# Tuning an antibody Fv against a bacterial cupin protein

The target is a bacterial (S)-ureidoglycine aminohydrolase cupin domain-containing protein.

Target sequence: MPVEKIVTLEQSEPVSRTSGPKPNPKSGEPFTNNVTYFDHSSGNFKAGTWDCTAGSWEHNHPKLEFCYIVEGSVKIIEEDSGVTHVYNKGDSFVVPKGTRVTWVVEEYAKKLFVSAAHLEGL

Starting Fv, numbered sequentially along each chain: VH: QVQLQESGPGLVAPSQSLSITCTVSGFSLTSYGVNWVRQPPGKGLEWLGMISSSGDTFYNSALKSRLSISKDNSKSQVFLKMNSLHTDDTARYYCARYKSFTLDYWGQGTTLTVSS VL: DIVLTQSPASLSASVGETVTITCRASGNVIFLLAWYQQKQGKSPQLLVYYADKLADGVPSRFSGSGSGTQYSLKINSLQPDDFGSYYCQHHHNGRITFGGGTKLEIK

Predicted structure:
């Protein structure tokens, strides 16, 4: 009988960690650390932390993602129009699945995230 | 092969309207936006406006009251309309494909002369 | 709105020389700066995007550099085909701004 427990981000044991440089950056040499604290067995819901050093890159978001900026700032630039969104510490936003954007980190940024897919099956 | 080609009236009288058509090939207007840029004789480039792949429009603020950009995705055509023409609107008019915050392919341009 | 100031407005140089054209922005443009070449009687062509990335087919004797508010286009070992006008371009929030241009003429 699996028992799911309350997970406290940054205090509970992580499920996984990944780190590395972003491939094909548009500027800088952004390096990321991603720490997953909860990963639902369906694969359709994850929660964790992410941070990144200065740089920019194009990203096509594969899942719906909620973001809360804990430290620093990010800019999100829509590839289609060039419309720019600026998010600072304490801001939150949602990026829909399939959105093509450029992420820009000018110095450093850290966020909490939740990513979700197939919401009808949760 | 990406191509853009402008066609317009060539000569127009002052106070009348300009309509220029940009016909594109080698890409879909549902995937890339198109910008309009003009260049008066012997002068630099002036951005006029853009229509995005989703149909959003953006205009040069100094000219916005006289400009309208639209498109027909199924015909691969983008349209520039400019009202209340002056002799100062005499220029070569270009359309160009928007990609990655730049204009990577340009048409040959079409010359508009505004003269009585 | 960001204003782009190019210098010099015109420049005379000989084949084989190295030249540098500058573009100063009135505010931080991050990496969203491009350079275009326009030969006499022709349409502009993209040379550099993201401040320092060469467009496809552009010879390596062209290079872009800069950050913040100051950017440069350098042309090493000028060729006869390089004479013409050069424009910097910034993109901001759905809008494009061009610099005033630099005319490069044969000395």
């Amino acid at each position: 009988m699996p028992v799911e427990k309350i997970v406290t981000l940054e205090q509970s044991e992580p499920v996984s960690r990944t780190s590395g440089p972003k491939p094909n950056p548009k500027s800088g040499e952004p390096f990321t650390n991603n720490v997953t604290y909860f990963d639902h067995s369906s694969g359709n819901f994850k929660a964790g932390t992410w941070d990144c050093t200065a740089g920019s890159w194009e990203h096509n978001h594969p899942k719906l993602e909620f973001c809360y900026i804990v430290e620093g700032s990010v800019k999100i630039i829509e590839e289609d129009s060039g419309v720019t969104h600026v998010y600072n510490k304490g801001d939150s936003f949602v990026v829909p699945k399939g959105t093509r954007v450029t992420w820009v980190v000018e110095e450093y940024a850290k966020k909490l995230f939740v990513s979700a897919a197939h919401l009808e099956g949760l | 092969q990406v191509q853009l080609q402008e066609s317009g009236p060539g000569l127009v009288a002052p106070s009348q309207s300009l309509s220029i058509t940009c016909t594109v090939s080698g890409f879909s207007l549902t995937s890339y936006g198109v910008n309009w840029v003009r260049q008066p004789p012997g002068k630099g480039l002036e951005w006029l406006g853009m229509i995005s792949s989703s149909g959003d429009t953006f205009y040069n603020s100094a000219l916005k009251s006289r400009l309208s950009i639209s498109k027909d995705n199924s015909k691969s055509q983008v349209f520039l309309k400019m009202n209340s023409l002056h002799t100062d609107d005499t220029a070569r008019y270009y359309c160009a494909r928007y990609k990655s915050f730049t204009l990577d392919y340009w048409g040959q341009g079409t010359t508009l002369t505004v003269s009585s | 709105d960001i204003v782009l100031t190019q210098s010099p407005a015109s420049l005379s140089a000989s084949v084989g020389e190295t030249v540098t054209i500058t573009c100063r922005a009135s505010g931080n443009v991050i990496f969203l700066l491009a350079w275009y070449q326009q030969k006499q009687g022709k349409s502009p062509q993209l040379l550099v995007y993201y401040a320092d990335k060469l467009a496809d087919g552009v010879p390596s004797r062209f290079s872009g550099s800069g950050s913040g508010t100051q950017y440069s286009l350098k042309i090493n070992s000028l060729q006869p085909d390089d004479f013409g006008s050069y424009y910097c371009q910034h993109h901001h929030n759905g809008r494009i701004t061009f610099g005033g241009g630099t005319k490069l003429e044969i000395k």

All structures here, and all judgments of whether binding rises, falls or holds, are computed rather than measured.

## 1. Heavy-chain Y98N and light-chain G94M

Y98, in CDR-H3, rests against target S81 and hydrogen-bonds to the target's G82 backbone, while G94, in CDR-L3, grazes target S81–V83. Put simply, these replacements are predicted to make the binder stick far less tightly.

The variant cannot be placed reliably on the target. Losing the ring, crowding the glycine's space, or both could be responsible. The starting design remains the incumbent, the best so far.

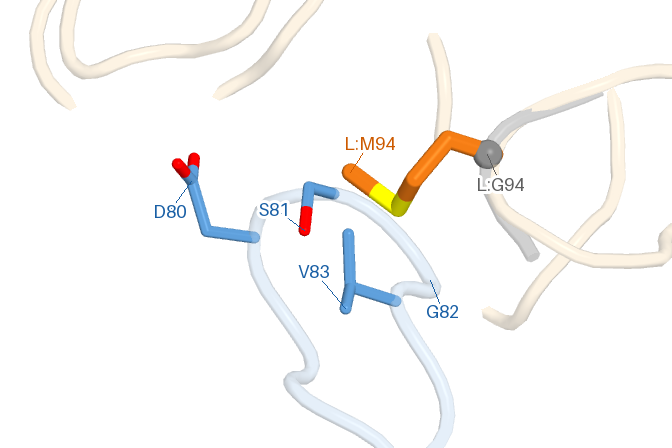
Light-chain G94M beside target D80–V83, overlaid on the earlier pose, with the old side chain gray, the new one orange and target residues blue. Dashes in these pictures mark polar contacts in a single prediction; a bond that most other predictions lack is treated as absent in the text.

## 2. Heavy-chain S52R and light-chain Y50W, K53Y and G94W

S52, in CDR-H2, hydrogen-bonds to target D80. In CDR-L2, Y50 packs against and hydrogen-bonds to target K26, and K53 brushes target P25 and K26. G94 lies beside target G82. The variant is likely a poorer binder than the incumbent, and is dropped.

No dependable structure emerges. All four side chains grow, so crowding is plausible, but its location is unknown.

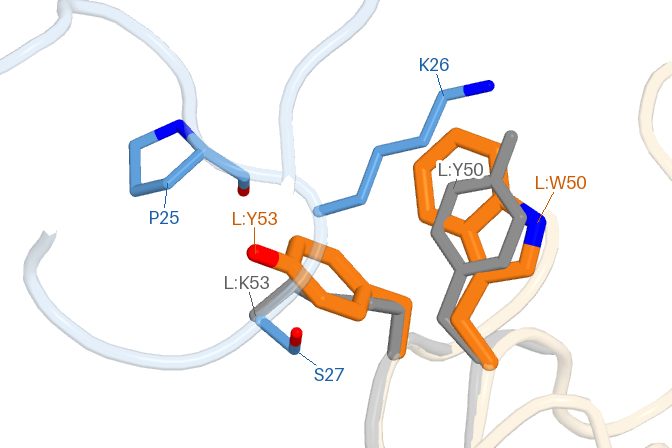
Light-chain Y50W and K53Y near target P25–S27, overlaid on the earlier pose.

## 3. Light-chain H91L and N93D

In CDR-L3, H91 lies against target G82 and N93 hydrogen-bonds to the target's T84 backbone. In the model, the binder now binds more readily, and this variant becomes the incumbent.

L91 and D93 preserve those contacts, and D93 adds a backbone-to-backbone hydrogen bond with target G82. Elsewhere, heavy-chain Y98 bonds to the target's E79 backbone, light-chain N28 bonds to target E106, and light-chain I30 packs against target V104. Such scattered gains suggest that the whole Fv seats better, though neither replacement can be credited alone.

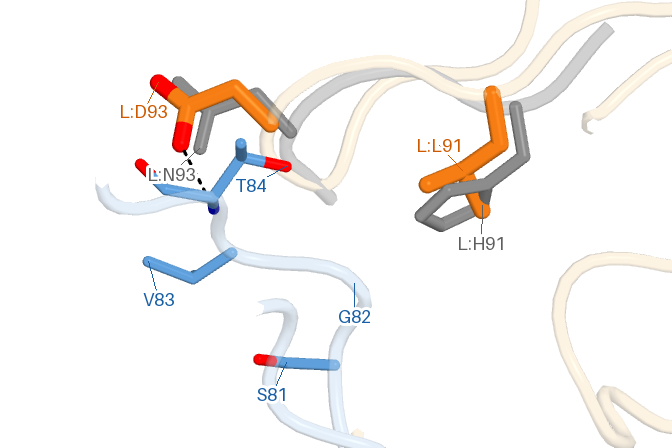
Light-chain H91L and N93D beside target S81–T84.

## 4. Heavy-chain F58N and Y98F

F58, in CDR-H2, covers target S81 and V83. Y98 packs against target D80 and S81 and bonds to the E79 and G82 backbones. The predicted outcome is a gain of affinity, and both replacements are carried forward.

F98 keeps the packing without the hydroxyl's bonds, while N58 only skims target V83. Heavy-chain M50 and S52 now meet target S81, and light-chain D93 loses its bond to G82. The smaller side chains may let the target's loop settle differently, with the ring at 98 mattering more than its hydroxyl.

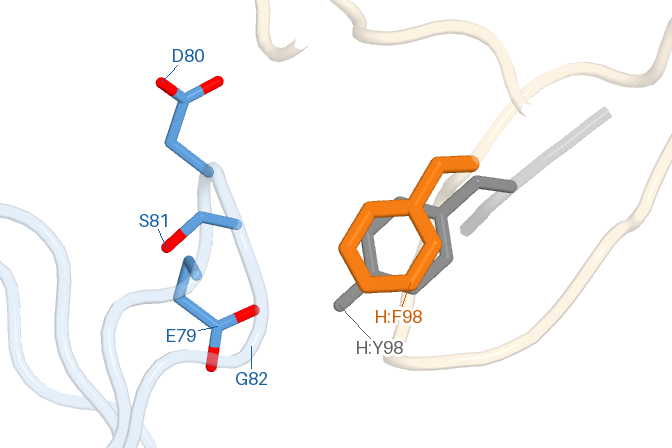
Heavy-chain Y98F beside target E79–G82.

## 5. Light-chain I30L and R95K

I30, in CDR-L1, now only brushes target V104 and E106, and R95, in CDR-L3, has no lasting target contact. The pair is expected to leave an equally good binder, so the incumbent stays.

L30 packs against target E106, and K95 remains out of contact. Both replacements conserve side-chain chemistry, which probably explains the lack of effect.

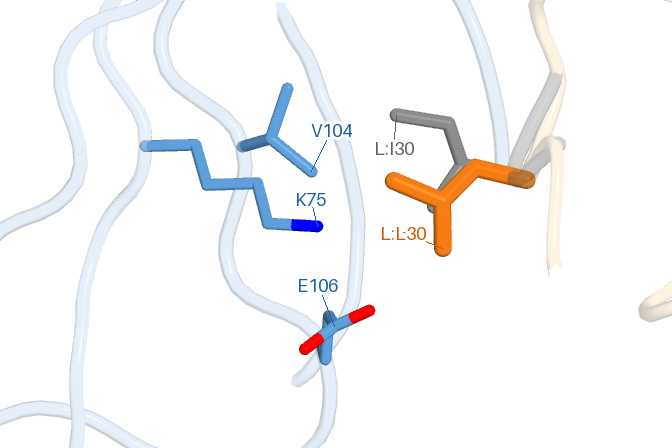
Light-chain I30L near target K75, V104 and E106.

## 6. Heavy-chain N58D and F98R

N58 skims target V83, and F98 lies against target D80 and S81. The variant is predicted to stick far less tightly and is discarded.

Its position on the target is uncertain. Arginine might seem suited to an acidic loop, but it gives up the aromatic ring, as asparagine does in variant 1. D58 may also be unwelcome, since it brings negative charge toward that loop.

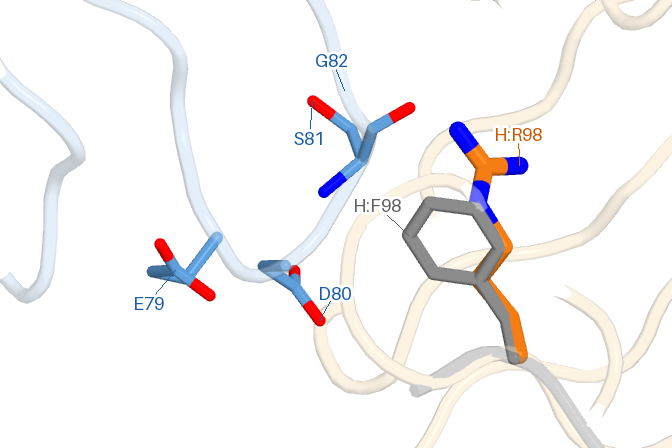
Heavy-chain F98R beside target E79–G82, overlaid on the earlier pose.

## 7. Heavy-chain F101L and light-chain L32T, D93Y and G94T

F101, in CDR-H3, nestles among target I77, E79, G82 and T102, and L32 grazes target I77. D93 and G94 hydrogen-bond to the target backbone at T84 and G82, respectively. This is likely a much poorer binder than the incumbent, which stays.

The model finds no convincing arrangement. Reduced hydrophobic cover over target I77 and extra bulk in CDR-L3 are both candidate causes.

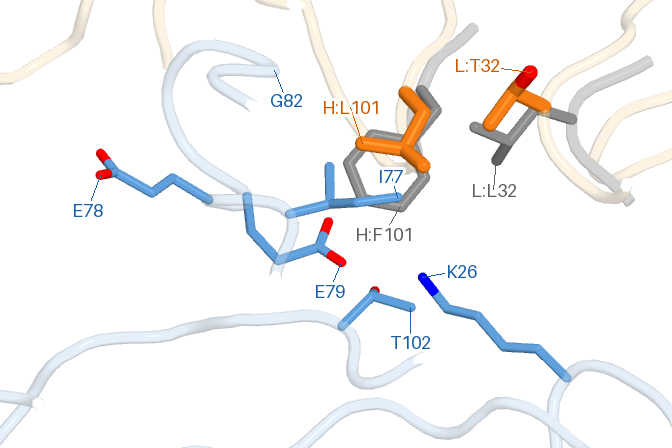
Heavy-chain F101L and light-chain L32T with target K26, I77–E79, G82 and T102.

## 8. Light-chain F31Y and G94S

F31, in CDR-L1, spans target K26, S27, S56 and T102, while G94 bonds backbone-to-backbone with target G82. The binder is now computed to bind less readily, and neither replacement is kept.

Y31 retains packing only with target S27. S94 keeps the backbone bond and presses against target G82 and V83, and light-chain D93 gains a backbone bond to T84. The added hydroxyl may displace the ring at 31, or even serine may be too large at 94.

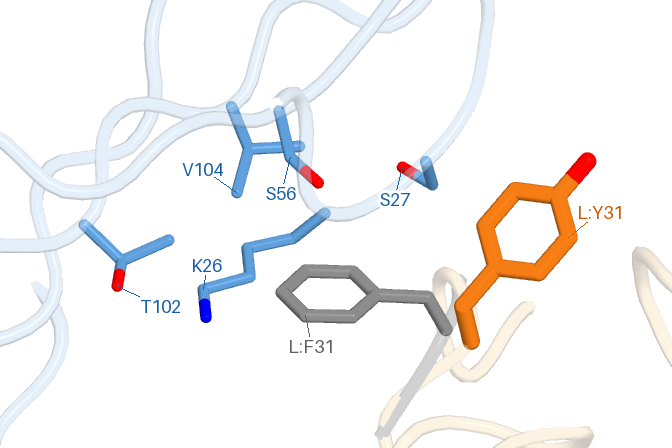
Light-chain F31Y with target K26, S27, S56, T102 and V104.

## 9. Light-chain D93Q and G94N

D93 and G94 hold the target backbone at T84 and G82 through hydrogen bonds. The prediction is a loss of affinity, so the incumbent stands.

Q93 touches target T84 but loses the hydrogen bond. N94 keeps its backbone bond and packs against target S81–V83. Extra contact need not help: glycine permits backbone angles and close approaches that other residues may manage only under strain.

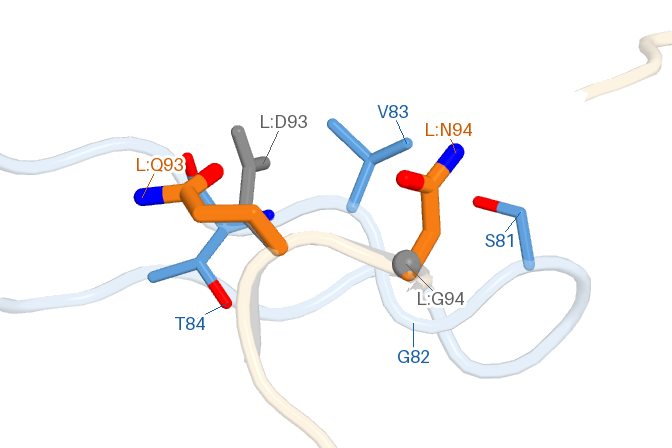
Light-chain D93Q and G94N beside target S81–T84.

## 10. Light-chain F31Y, K53G, D93Y and G94Y

F31 covers the target patch around S27 and T102, K53 grazes target K26, and D93 and G94 bond to the target backbone. These replacements leave a much weaker binder in the prediction, and are set aside.

No trustworthy pose is available. Adjacent tyrosines probably overfill the space beside target G82–T84, although F31Y has also appeared in a weaker variant.

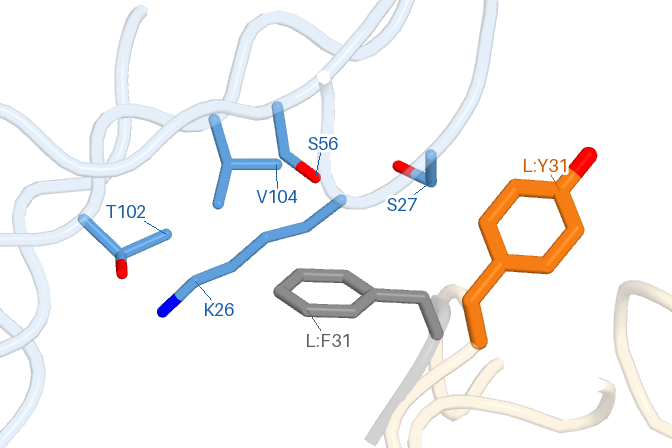
Light-chain F31Y with target K26, S27, S56, T102 and V104, overlaid on the earlier pose.

## 11. Heavy-chain S54R and F98W

S54, in CDR-H2, bonds to target D80 through both side chain and backbone. F98 packs against target D80 and S81. The variant is predicted to stick about as tightly as before, and the incumbent is retained.

R54 forms salt bridges with target E78 and D80, while W98 bonds to the E79 and D80 backbones and packs against S81 and G82. These gains may be offset, because heavy-chain D56 now lies near the like-charged target D80 and heavy-chain S52 loses its packing against target S81.

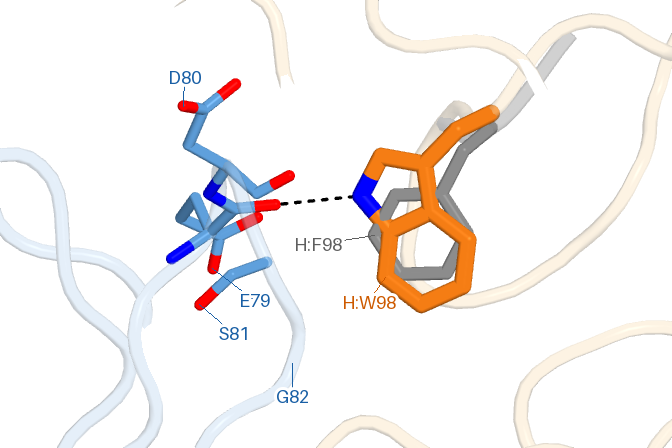
Heavy-chain F98W beside target E79–G82.

## 12. Light-chain F31G and D93S

F31 rests on target K26, S27, S56 and T102, and D93 bonds to the target's T84 backbone. The result is likely a poorer binder than the incumbent, and is not kept.

G31 merely grazes target S27, and S93 loses the T84 bond. Heavy-chain F98 and F101 also lose packing against target D80 and G82, respectively. Removing the broad ring at 31 plausibly loosens the interface, and a new backbone bond from light-chain I30 to target S27 seems insufficient compensation.

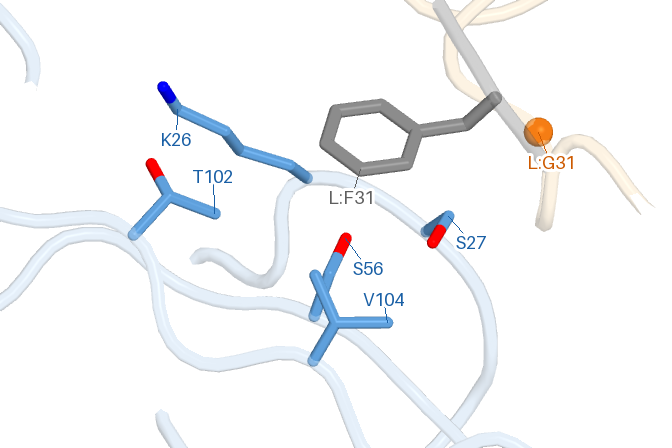
Light-chain F31G with target K26, S27, S56, T102 and V104.

## 13. Heavy-chain S53G and N58S and light-chain I30T and D93S

S53 bonds to target D80 through side chain and backbone, and N58 skims target V83. I30 brushes target V104 and E106, and D93 bonds to target T84. The modelled binder binds about as before, leaving the incumbent in place.

G53 keeps only the backbone bond and S58 loses contact, but T30 bonds to target K75 and E106 and packs against V104. Gains and losses may cancel. S93 holds the T84 bond here, which points toward F31G as the larger problem in variant 12.

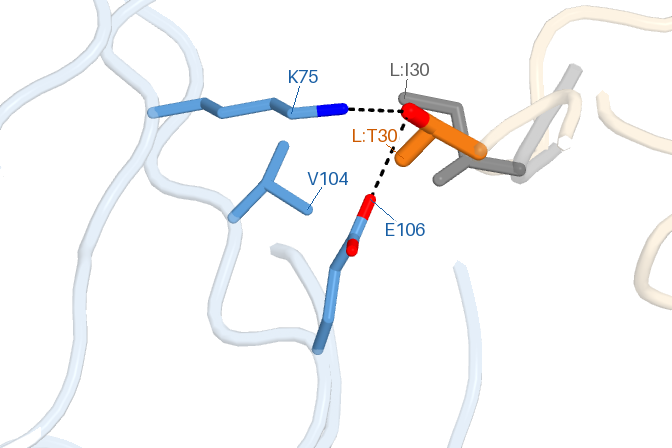
Light-chain I30T near target K75, V104 and E106.

## 14. Heavy-chain K99E and S100R and light-chain V29A and I30L

K99 and S100, in CDR-H3, and V29, in CDR-L1, make no lasting target contact. I30 brushes target V104 and E106. The predicted outcome is a gain of affinity, making this variant the incumbent.

L30 packs against target E106, light-chain F31 now reaches target I77, and the other three new residues remain out of contact. Since I30L brings no gain in variant 5, those three may help by reshaping their loops, but the contacts do not settle this.

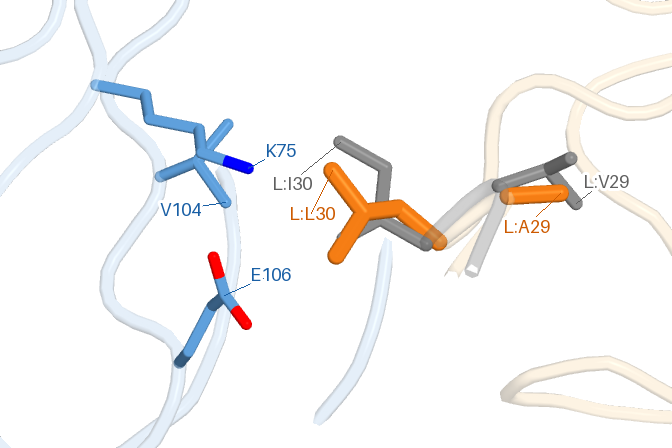
Light-chain V29A and I30L near target K75, V104 and E106.

## 15. Heavy-chain S52Y and F101H and light-chain L30W and D93H

S52 bonds to target D80, and F101 sits among target I77, E79, G82 and T102. L30 meets target E106, and D93 bonds to target T84. The set is expected to leave a far weaker binder, and is rejected.

The complex cannot be modelled with confidence. Three positions gain bulky rings while 101 becomes more polar, and any of these could spoil the fit.

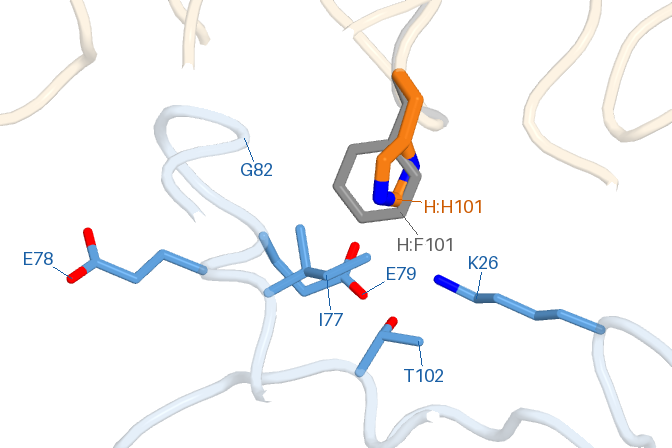
Heavy-chain F101H with target K26, I77–E79, G82 and T102, overlaid on the earlier pose.

## 16. Light-chain D52N and A55E

Neither of these CDR-L2 residues has a steady contact with the target. The variant is predicted to stick about as before, so the incumbent stays.

N52 and E55 also stay clear of the target, which probably explains why moving a negative charge between these positions matters little.

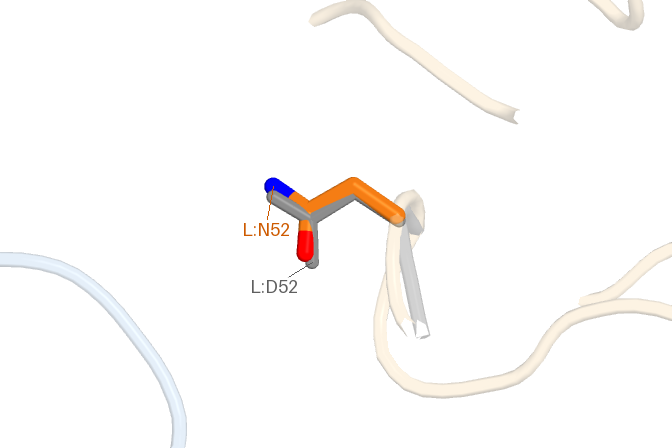
Light-chain D52N, with no target residue close enough to be drawn.

## The resulting design

Variant 14 is the best overall, carrying heavy-chain F58N, Y98F, K99E and S100R and light-chain V29A, I30L, H91L and N93D. It is predicted to bind far better than the starting design, with moderate confidence in the modelled interface.

Final sequence: VH: QVQLQESGPGLVAPSQSLSITCTVSGFSLTSYGVNWVRQPPGKGLEWLGMISSSGDTNYNSALKSRLSISKDNSKSQVFLKMNSLHTDDTARYYCARFERFTLDYWGQGTTLTVSS VL: DIVLTQSPASLSASVGETVTITCRASGNALFLLAWYQQKQGKSPQLLVYYADKLADGVPSRFSGSGSGTQYSLKINSLQPDDFGSYYCQHLHDGRITFGGGTKLEIK

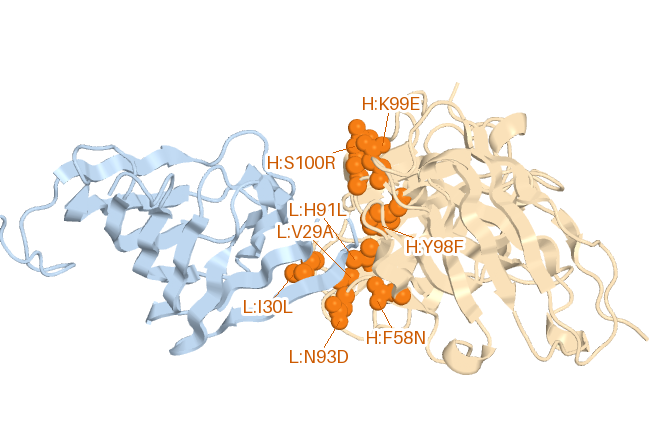
The whole final complex, with the target pale blue, the binder pale orange and side chains that differ from the start as orange spheres.

## What this target wants

The predictions favor a close fit around target E79–T84. Small hydrogen-bonding residues at heavy-chain 52–54 hold target D80, although arginine at 54 appears tolerated. Heavy-chain 98 suits an aromatic ring against target S81. Phenylalanine is favored at heavy-chain 101 and light-chain 31, covering target I77 and T102, while light-chain Y50 holds target K26.

In the light chain, the favored pattern is leucine at 91, a short polar residue at 93 that bonds to the target's T84 backbone, and glycine at 94 beside target G82. Light-chain 30 accepts isoleucine, leucine or threonine.

The predictions discourage any side chain at light-chain 94, bulk at light-chain 93 or heavy-chain 52, loss of the ring at heavy-chain 98, and replacing the phenylalanines at heavy-chain 101 or light-chain 31. Because every variant combines replacements, these preferences are inferences from recurring patterns.